The target is a DUF2795 domain-containing protein from Massilia.

Target sequence: MEHSNPIQIQKYLKGVDYPANKAQLIENARRLGADDNVCASLEQLPDDEFDTPAQVSKAFSGPSSDAVDSDEQGARPH

Starting binder sequence: PKFDEKEFEKKVQKLTQIPLFYNLAINALSYMYNYIDAIEKGLSKKEQKKRKNQALGAAEFLKIAREAAKDDPEIAKNLEDLIKMIEDYLNQ

Modelled complex:
């Protein structure tokens, strides 16, 4: 199952001070006992900076895709 | 008083079909987690107040969502319940 429950992800992000970057999310998750699968999922997030918790969880919700690259200015997805 | 995280999470899950509202509720949940964490760990009063303000701000966005949802009474009530749980805990 590649899906991650956005609520479960937020439990691994307790204590993160937003805005935060990806490395800060991963460090926090590891401190709270996240395994390599959770950390790899955080590594795969399309953005490198996150202003709010929901921005992190949005990538884990799945089908709400952040628009196919062709629909946006294309500056965000790397 | 304790915050009923499971009841709050259950109400957040009811919003999964409306991604905008779900995301706002996820923010509220996460900021409530962070505030409760600061209280439990006995972090500084400055840190506790910062996290409380973040949670209150998330509640304000839920109020905006509730107004946007007034055509869907079940969703609007669910959002109202989330707002009340947050405010009841933070304003004690």
């Amino acid at each position: 199952m590649e899906h991650s429950n956005p609520i479960q992800i937020q439990k691994y992000l307790k204590g993160v001070d937003y805005p935060a970057n990806k490395a800060q999310l991963i460090e926090n998750a590891r401190r709270l006992g996240a395994d390599d699968n959770v950390c790899a999922s955080l590594e795969q997030l399309p953005d490198d900076e996150f202003d709010t918790p929901a921005q992190v969880s949005k990538a884990f919700s799945g089908p709400s895709s952040d628009a196919v690259d062709s629909d946006e200015q294309g500056a965000r997805p790397h | 008083p304790k915050f009923d995280e499971k009841e709050f999470e259950k109400k957040v899950q009811k919003l999964t079909q409306i991604p905008l509202f779900y995301n706002l509720a996820i923010n509220a949940l996460s900021y409530m987690y962070n505030y409760i964490d600061a209280i439990e760990k006995g972090l500084s009063k400055k840190e506790q107040k910062k996290r409380k303000n973040q949670a209150l701000g998330a509640a304000e966005f839920l109020k905006i969502a509730r107004e946007a949802a007034k055509d869907d009474p079940e969703i609007a009530k669910n959002l109202e319940d989330l707002i009340k749980m947050i405010e009841d805990y933070l304003n004690q």

All the structures and binding outcomes that follow are computed by a model, and none has been measured.

The first step tries Asn23Ala/Gln54Lys in the binder, and predicted binding rises. On helix 2, Ala23 only grazes the target's Ala54, against which the asparagine rested. On helix 3, Lys54 hydrogen-bonds to the backbone of the target's Tyr18, which the glutamine hardly reached. A longer, positive side chain plausibly suits a loop that also carries Asp17, though either mutation could be responsible. This variant becomes the reference, the best design so far, on which new mutations are made.

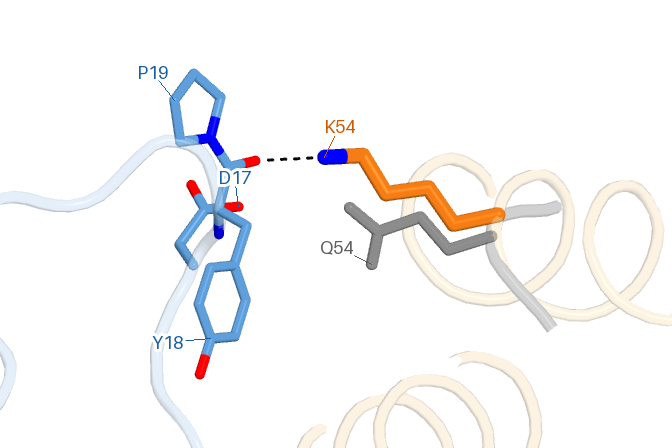
Gln54Lys beside the target's Asp17, Tyr18 and Pro19, with the old side chain gray, the new one orange and target residues blue. Throughout, dashed lines are the polar contacts of just the one model drawn; the text goes by what most predictions agree on, which may be fewer bonds.

With Tyr22Arg/Tyr33Leu/Lys52Arg, the predicted grip on the target loosens sharply, and the model cannot place the binder reliably. Two helix 2 rings are gone: Tyr22 lay against the target's Pro6, and Tyr33 against its Gln10, Lys11 and Lys14. Those losses seem likelier causes than the swap at position 52, which had no stable contact. The reference stays.

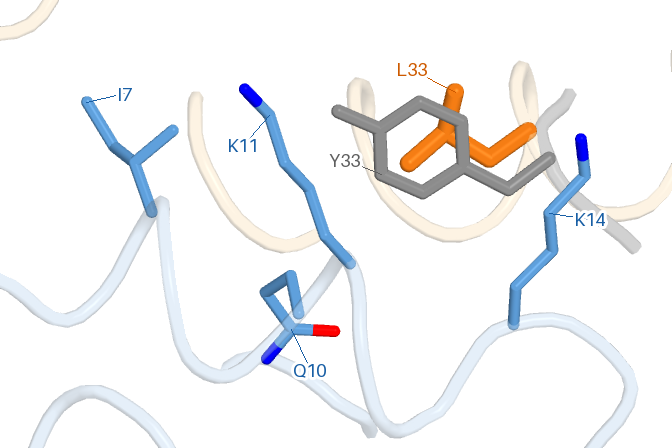
Tyr33Leu with the target's Ile7, Gln10, Lys11 and Lys14.

Between the reference and Ile26Trp/Leu29Ile/Glu47Arg, the better predicted binder is the reference, by far. Trp26 keeps the isoleucine's contacts with the target's Pro6, Gln10 and Ala54 and adds Ile7 and Ser57, while Ile29 draws back from Ile7 and Arg47 has no partner. Nearby, the binder's Val12, Tyr22 and Tyr33 lose their respective contacts with the target's Ile7, Pro6 and Gln10. The bulky tryptophan may gain surface at its neighbors' expense.

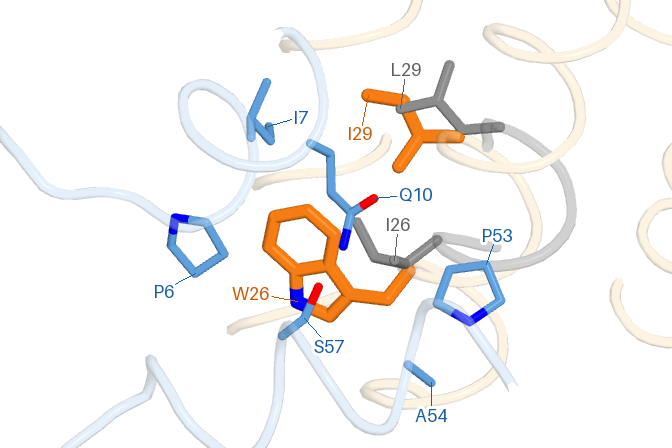
Ile26Trp and Leu29Ile with the target's Pro6, Ile7, Gln10, Pro53, Ala54 and Ser57.

Calculations indicate that Glu9Tyr/Glu47Leu strongly disfavors complex formation, so it is dropped. Tyr9, on helix 1, still meets the target's Ile7 but cannot replace the glutamate's salt bridge to Lys11, a plausible cost. Leu47 merely brushes the target's Asp17, whose salt bridge passes from the binder's Lys50 to its Arg51.

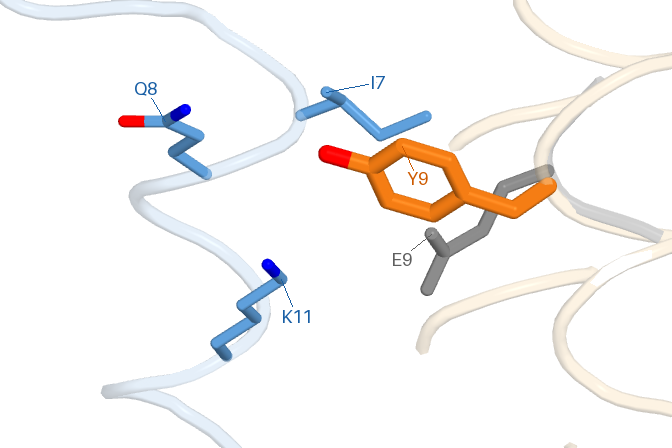
Glu9Tyr near the target's Ile7, Gln8 and Lys11.

Ser30Ile/Tyr33Leu/Lys52Arg is predicted to underperform the reference badly, with no dependable binding arrangement. The binder's Ser30 hydrogen-bonded to the target's Gln10 and sat against Pro53, and isoleucine brings more bulk and no hydroxyl. Yet the other two mutations also appeared in the second step, so the loss cannot be pinned on position 30.

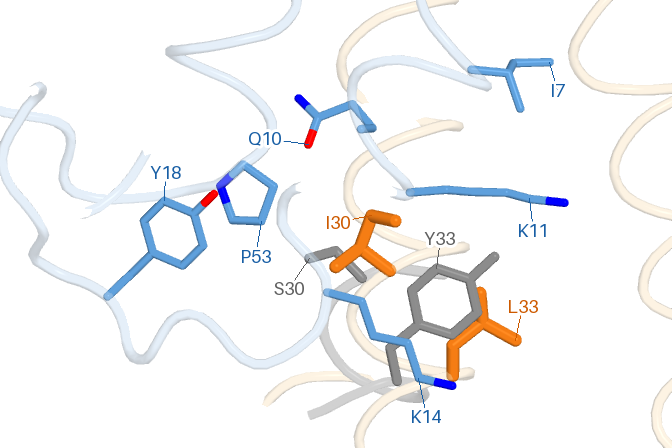
Ser30Ile and Tyr33Leu with the target's Ile7, Gln10, Lys11, Lys14, Tyr18 and Pro53.

Asn27Phe/Asp37Thr, set against the reference, is a much weaker binder in the model. Asn27 hydrogen-bonded to the backbone of the target's Ala54, whereas the phenylalanine lies against Ser57, Lys58 and Val68, and the binder shifts. Thr37 gains a backbone hydrogen bond to the target's Gly15, but the binder's Asn34 loses its own, and Ile26 leaves the target's Gln10 and Ala54. The new contacts apparently do not repay the lost ones.

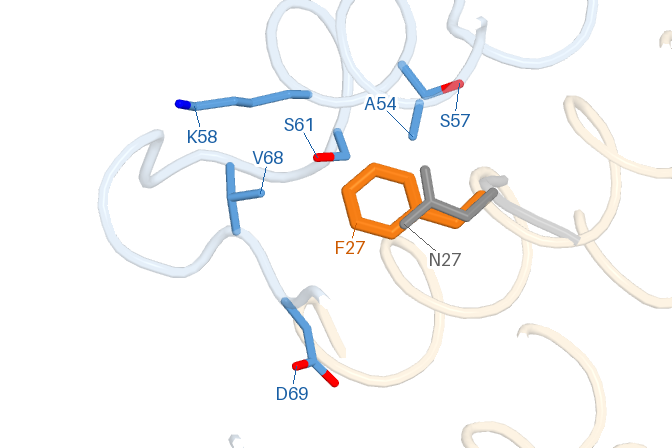
Asn27Phe near the target's Ala54, Ser57, Lys58 and Val68, with the old binder laid onto the new pose.

Next comes Tyr22Phe, and binding rises, per the model. The ring still rests on the target's Pro6, and the binder's Ile26 now also reaches the target's Pro53. The hydroxyl had no evident hydrogen-bond partner, so removing it may let this nonpolar patch settle more snugly. Phe22 joins the reference.

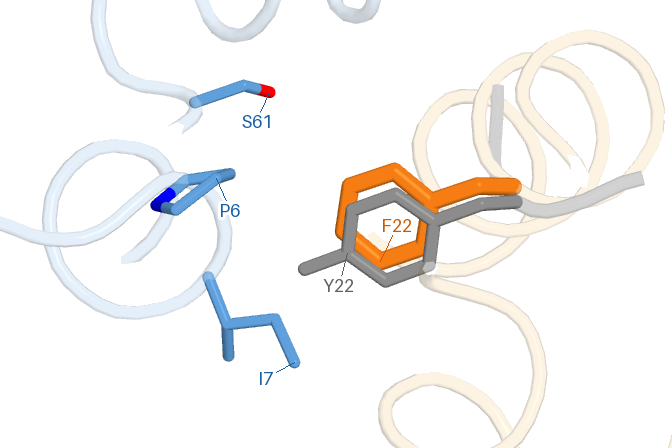
Tyr22Phe with the target's Pro6, Ile7 and Ser61.

With Thr16Ile/Ala23Asn/Phe61Asp, the modelled grip neither tightens nor loosens. Ile16, on helix 1, gains contact with the target's Pro6 and Ile7, and the restored Asn23 leans on its Ala54 again. Position 61 stays out of contact. The effects may be small or may cancel, and none of the mutations is kept.

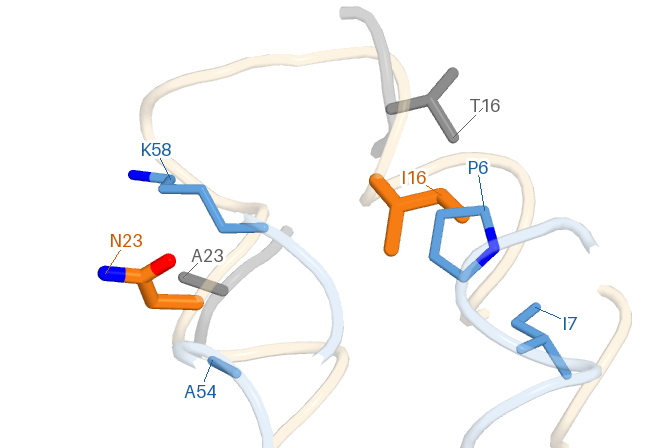
Ala23Asn and Thr16Ile with the target's Pro6, Ile7, Ala54 and Lys58.

Comparing Asp81Glu with the reference, neither is the better predicted binder. That fits a mutation on helix 4 that preserves charge and has no lasting target contact before or after. Asp81 stays.

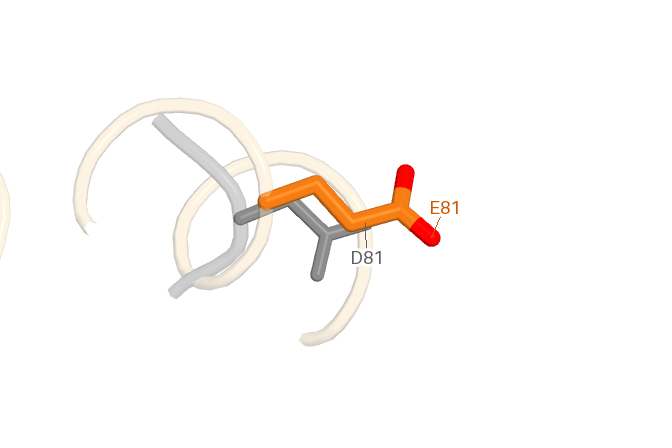
Asp81Glu, with no target residue close enough to draw.

The calculations show Val12Phe strongly disfavoring the complex. Both side chains touch the target's Ile7 from helix 1, so the contacts alone do not explain the result. The ring may be too large for a space that valine fills well, and Val12 is retained.

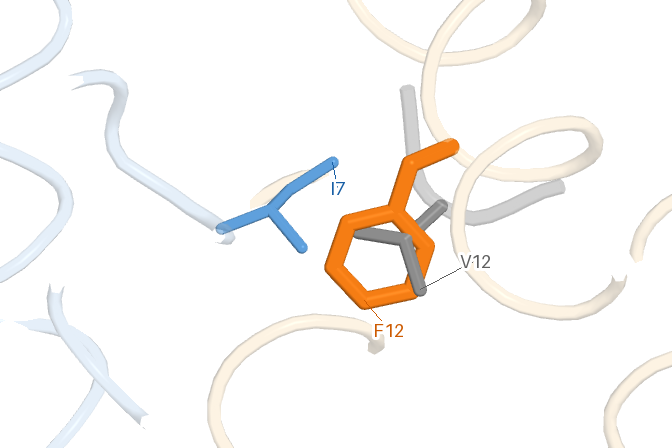
Val12Phe beside the target's Ile7, with the old binder laid onto the new pose.

Pro1Ser/Arg66Lys outperforms the reference in predicted binding. Neither the N-terminal residue nor position 66 on helix 3 holds a contact with the target in either design. The binder shifts its seat, but the contacts offer no explanation for the gain. Both mutations are carried forward.

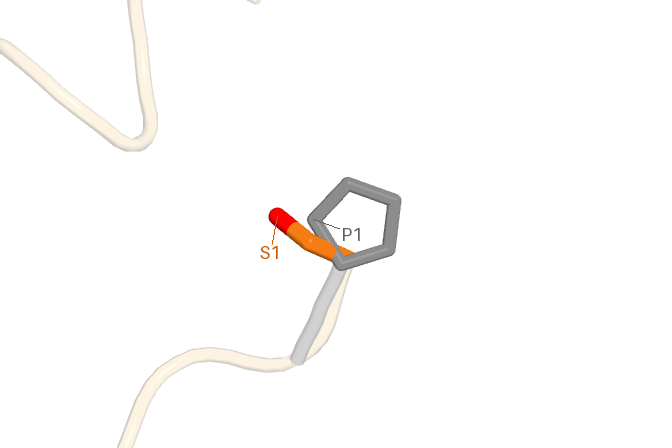
Pro1Ser, with no target residue near enough to show.

Set against this reference, Glu9Phe/Ile26Leu is a far weaker predicted binder, and its position on the target becomes uncertain. Position 9 again gives up the salt bridge to the target's Lys11. Ile26 was touching the target's Pro6, Ile7, Gln10, Pro53 and Ala54, where even leucine's different branching could spoil the fit. Either mutation might be at fault, and both are discarded.

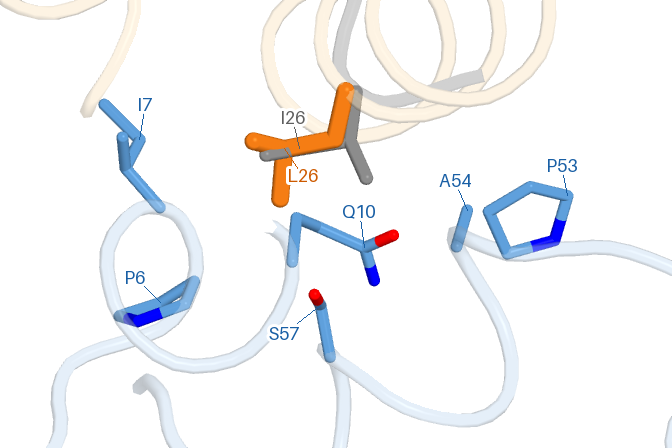
Ile26Leu among the target's Pro6, Ile7, Gln10, Pro53, Ala54 and Ser57, with the variant laid onto the earlier design's pose.

Trying Val12Asp/Ser30Gln/Tyr33Gln makes computed binding drop steeply, leaving no trustworthy model of the complex. Aspartate puts a charge where valine met the target's Ile7. Glutamine is much longer than the serine that bonded to the target's Gln10, and at position 33 it lacks the flat face that covered Lys11 and Lys14. Any of these could hurt, and the reference stands.

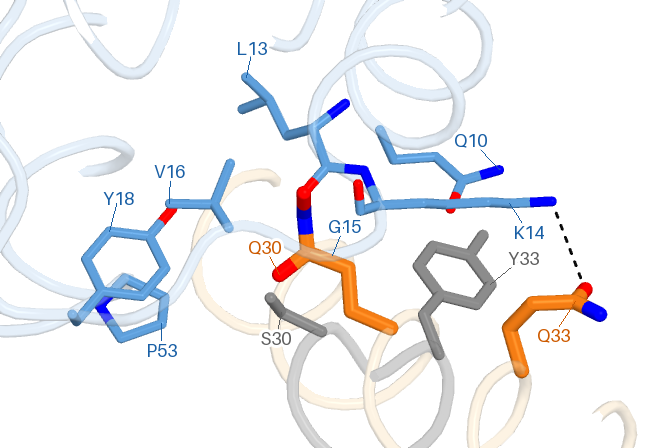
Ser30Gln and Tyr33Gln near the target's Gln10, Lys14, Gly15, Val16 and Pro53.

With Leu29Phe, the expected grip loosens greatly. The leucine only skimmed the target's Ile7, while the ring presses against both Ile7 and Gln10. However, the binder's Tyr33, one helical turn away, loses its own contact with the target's Gln10. Filling this gap seems to disturb a more valuable neighbor, so Leu29 remains.

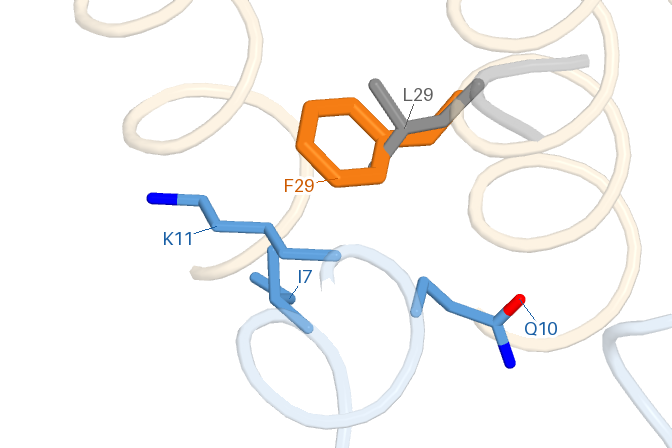
Leu29Phe with the target's Ile7, Gln10 and Lys11.

Of the reference and Ala23Leu/Asn34Glu/Lys54Arg, the model much prefers the reference and finds no convincing placement for the variant. The binder's Asn34 hydrogen-bonded to the backbone of the target's Gly15 and Val16. Glutamate cannot donate such bonds and brings negative charge toward the target's Asp17. Still, Leu23 adds bulk beside the target's Ala54, and Arg54 replaces a lysine engaged with Asp17 and Tyr18, so the cause is unresolved.

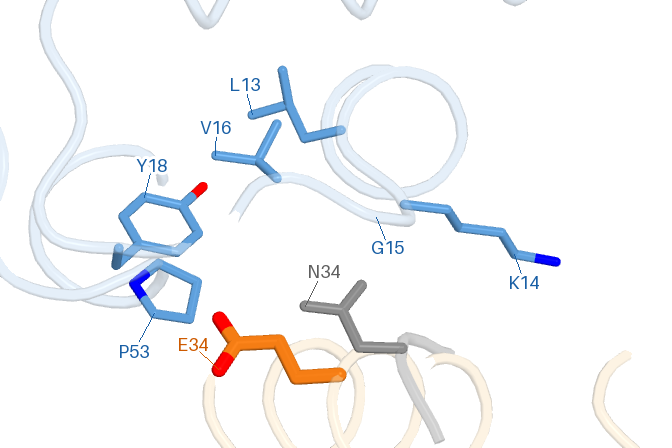
Asn34Glu near the target's Leu13, Lys14, Gly15, Val16, Tyr18 and Pro53.

Calculations indicate that Lys2Pro/Glu47Lys/Glu60Asp favors complex formation. None of these positions, one near the N terminus and two on helix 3, steadily touches the target, but the pose changes. The binder's Thr16 reaches the target's Pro6, and Phe22 extends to Ser57 and Lys58. Meanwhile the binder's Ile26 leaves the target's Ile7, and Lys50 and Lys54 lose their salt bridges to Asp17. The benefit looks indirect, and all three mutations enter the reference.

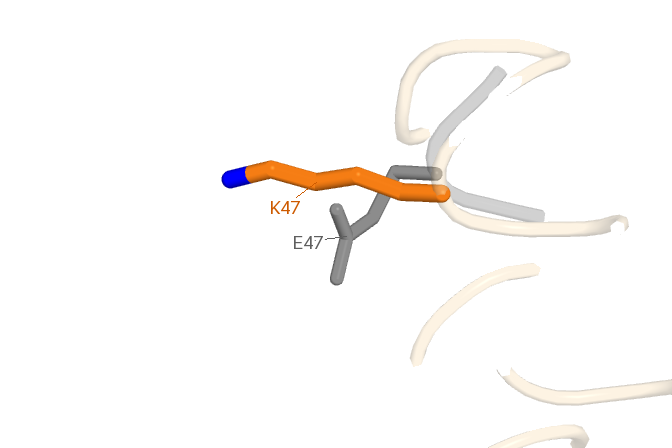
Glu47Lys, with no target residue within drawing range.

The predicted binding of Tyr31Phe parallels that of the reference. Either ring lies against the target's Pro53 from helix 2, which suggests that the hydroxyl contributes little. Tyr31 is left in place.

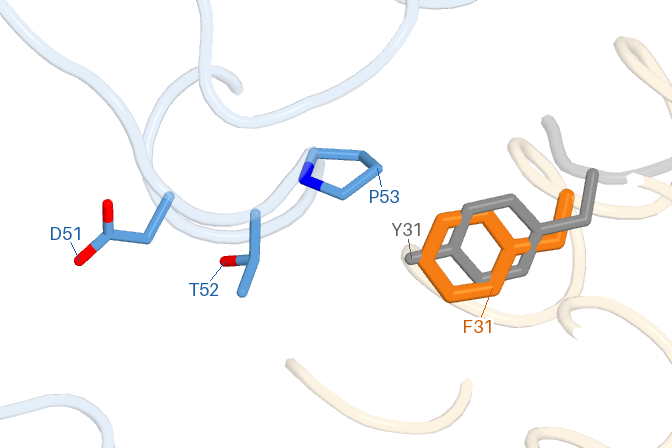
Tyr31Phe beside the target's Asp51, Thr52 and Pro53.

Glu5Asp/Tyr31Leu, relative to the reference, is a much weaker binder by prediction and is set aside. Leu31 loses the ring's contact with the target's Pro53. On helix 1, the shorter Asp5 gives up the salt bridge to the target's Lys14, which the binder's Glu40 takes over, and Glu9 parts from the target's Lys11. Both replacements may simply lack the reach.

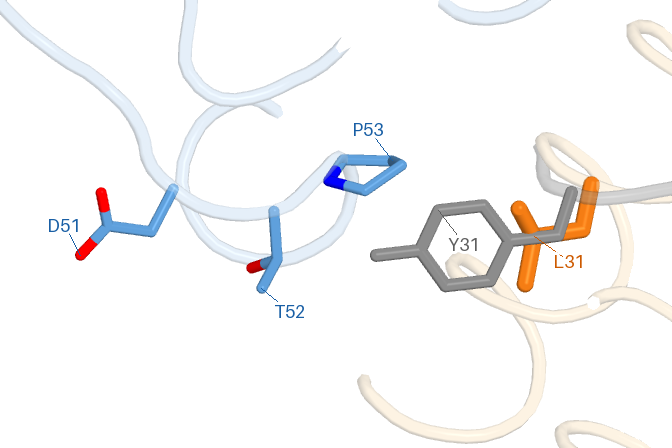
Tyr31Leu beside the target's Asp51, Thr52 and Pro53.

When Phe22Glu/Leu29Met is tried, modelled binding drops. Glu22 scarcely meets the target's Pro6, whereas the ring covered Pro6, Ser57 and Lys58. Met29 reaches beyond the target's Ile7 to Gln10, and the binder's Tyr33 loses both Gln10 and Lys11, echoing Leu29Phe. Either effect could contribute, and the reference is unchanged.

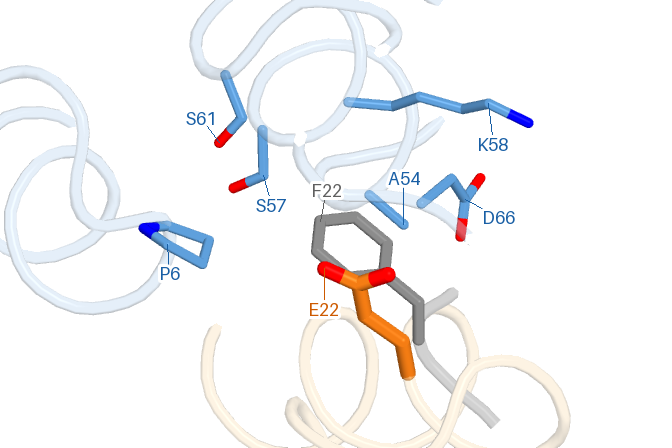
Phe22Glu near the target's Pro6, Ala54, Ser57, Lys58, Ser61 and Asp66.

The best design overall carries Pro1Ser/Lys2Pro/Tyr22Phe/Asn23Ala/Glu47Lys/Gln54Lys/Glu60Asp/Arg66Lys. It is predicted to bind far better than the starting design, with a confidently modelled interface.

Final binder sequence: SPFDEKEFEKKVQKLTQIPLFFALAINALSYMYNYIDAIEKGLSKKKQKKRKNKALGAADFLKIAKEAAKDDPEIAKNLEDLIKMIEDYLNQ

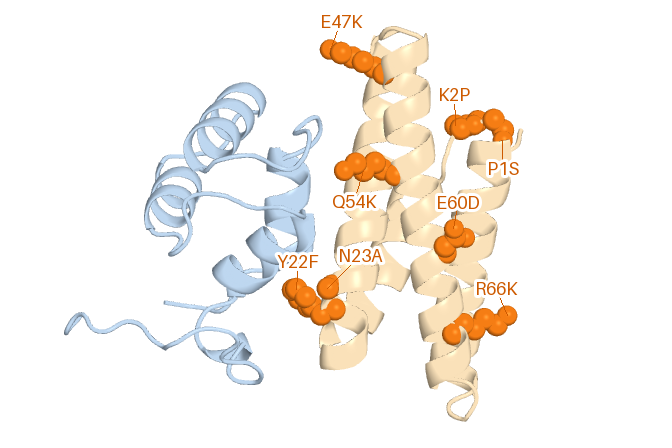
The whole final complex, with the target pale blue, the binder pale orange and side chains that differ from the start as orange spheres.

The predictions favor a binder whose helix 2 covers the target's Pro6, Ile7, Gln10, Pro53 and Ala54 with closely fitted side chains. That means phenylalanine at binder position 22, isoleucine at 26, leucine at 29 and an aromatic ring at 31, with Tyr33 lying across the target's Gln10, Lys11 and Lys14. On helix 1, the compact Val12 suits the target's Ile7.

Around this core, the favored designs keep short polar side chains: the binder's Asn27 bonds to the backbone of the target's Ala54, Ser30 to Gln10, and Asn34 to the backbone of Gly15 and Val16. Complementary charges line the edges, with the binder's Glu5 and Glu9 pairing with the target's Lys14 and Lys11, and its Arg51 with Asp17. Most of these preferences rest on combined mutations or modelled contacts, so they are less certain than those tested singly at positions 12, 22, 29 and 31.

The clearest thing to avoid, by these predictions, is a bulky ring at binder position 12 or 29. Variants that remove the rings at 22, 31 or 33, reshape Ile26, or give up the hydrogen bonds and glutamate salt bridges above also fare poorly. Extra contact is no guarantee of a predicted gain, especially when it displaces a neighbor.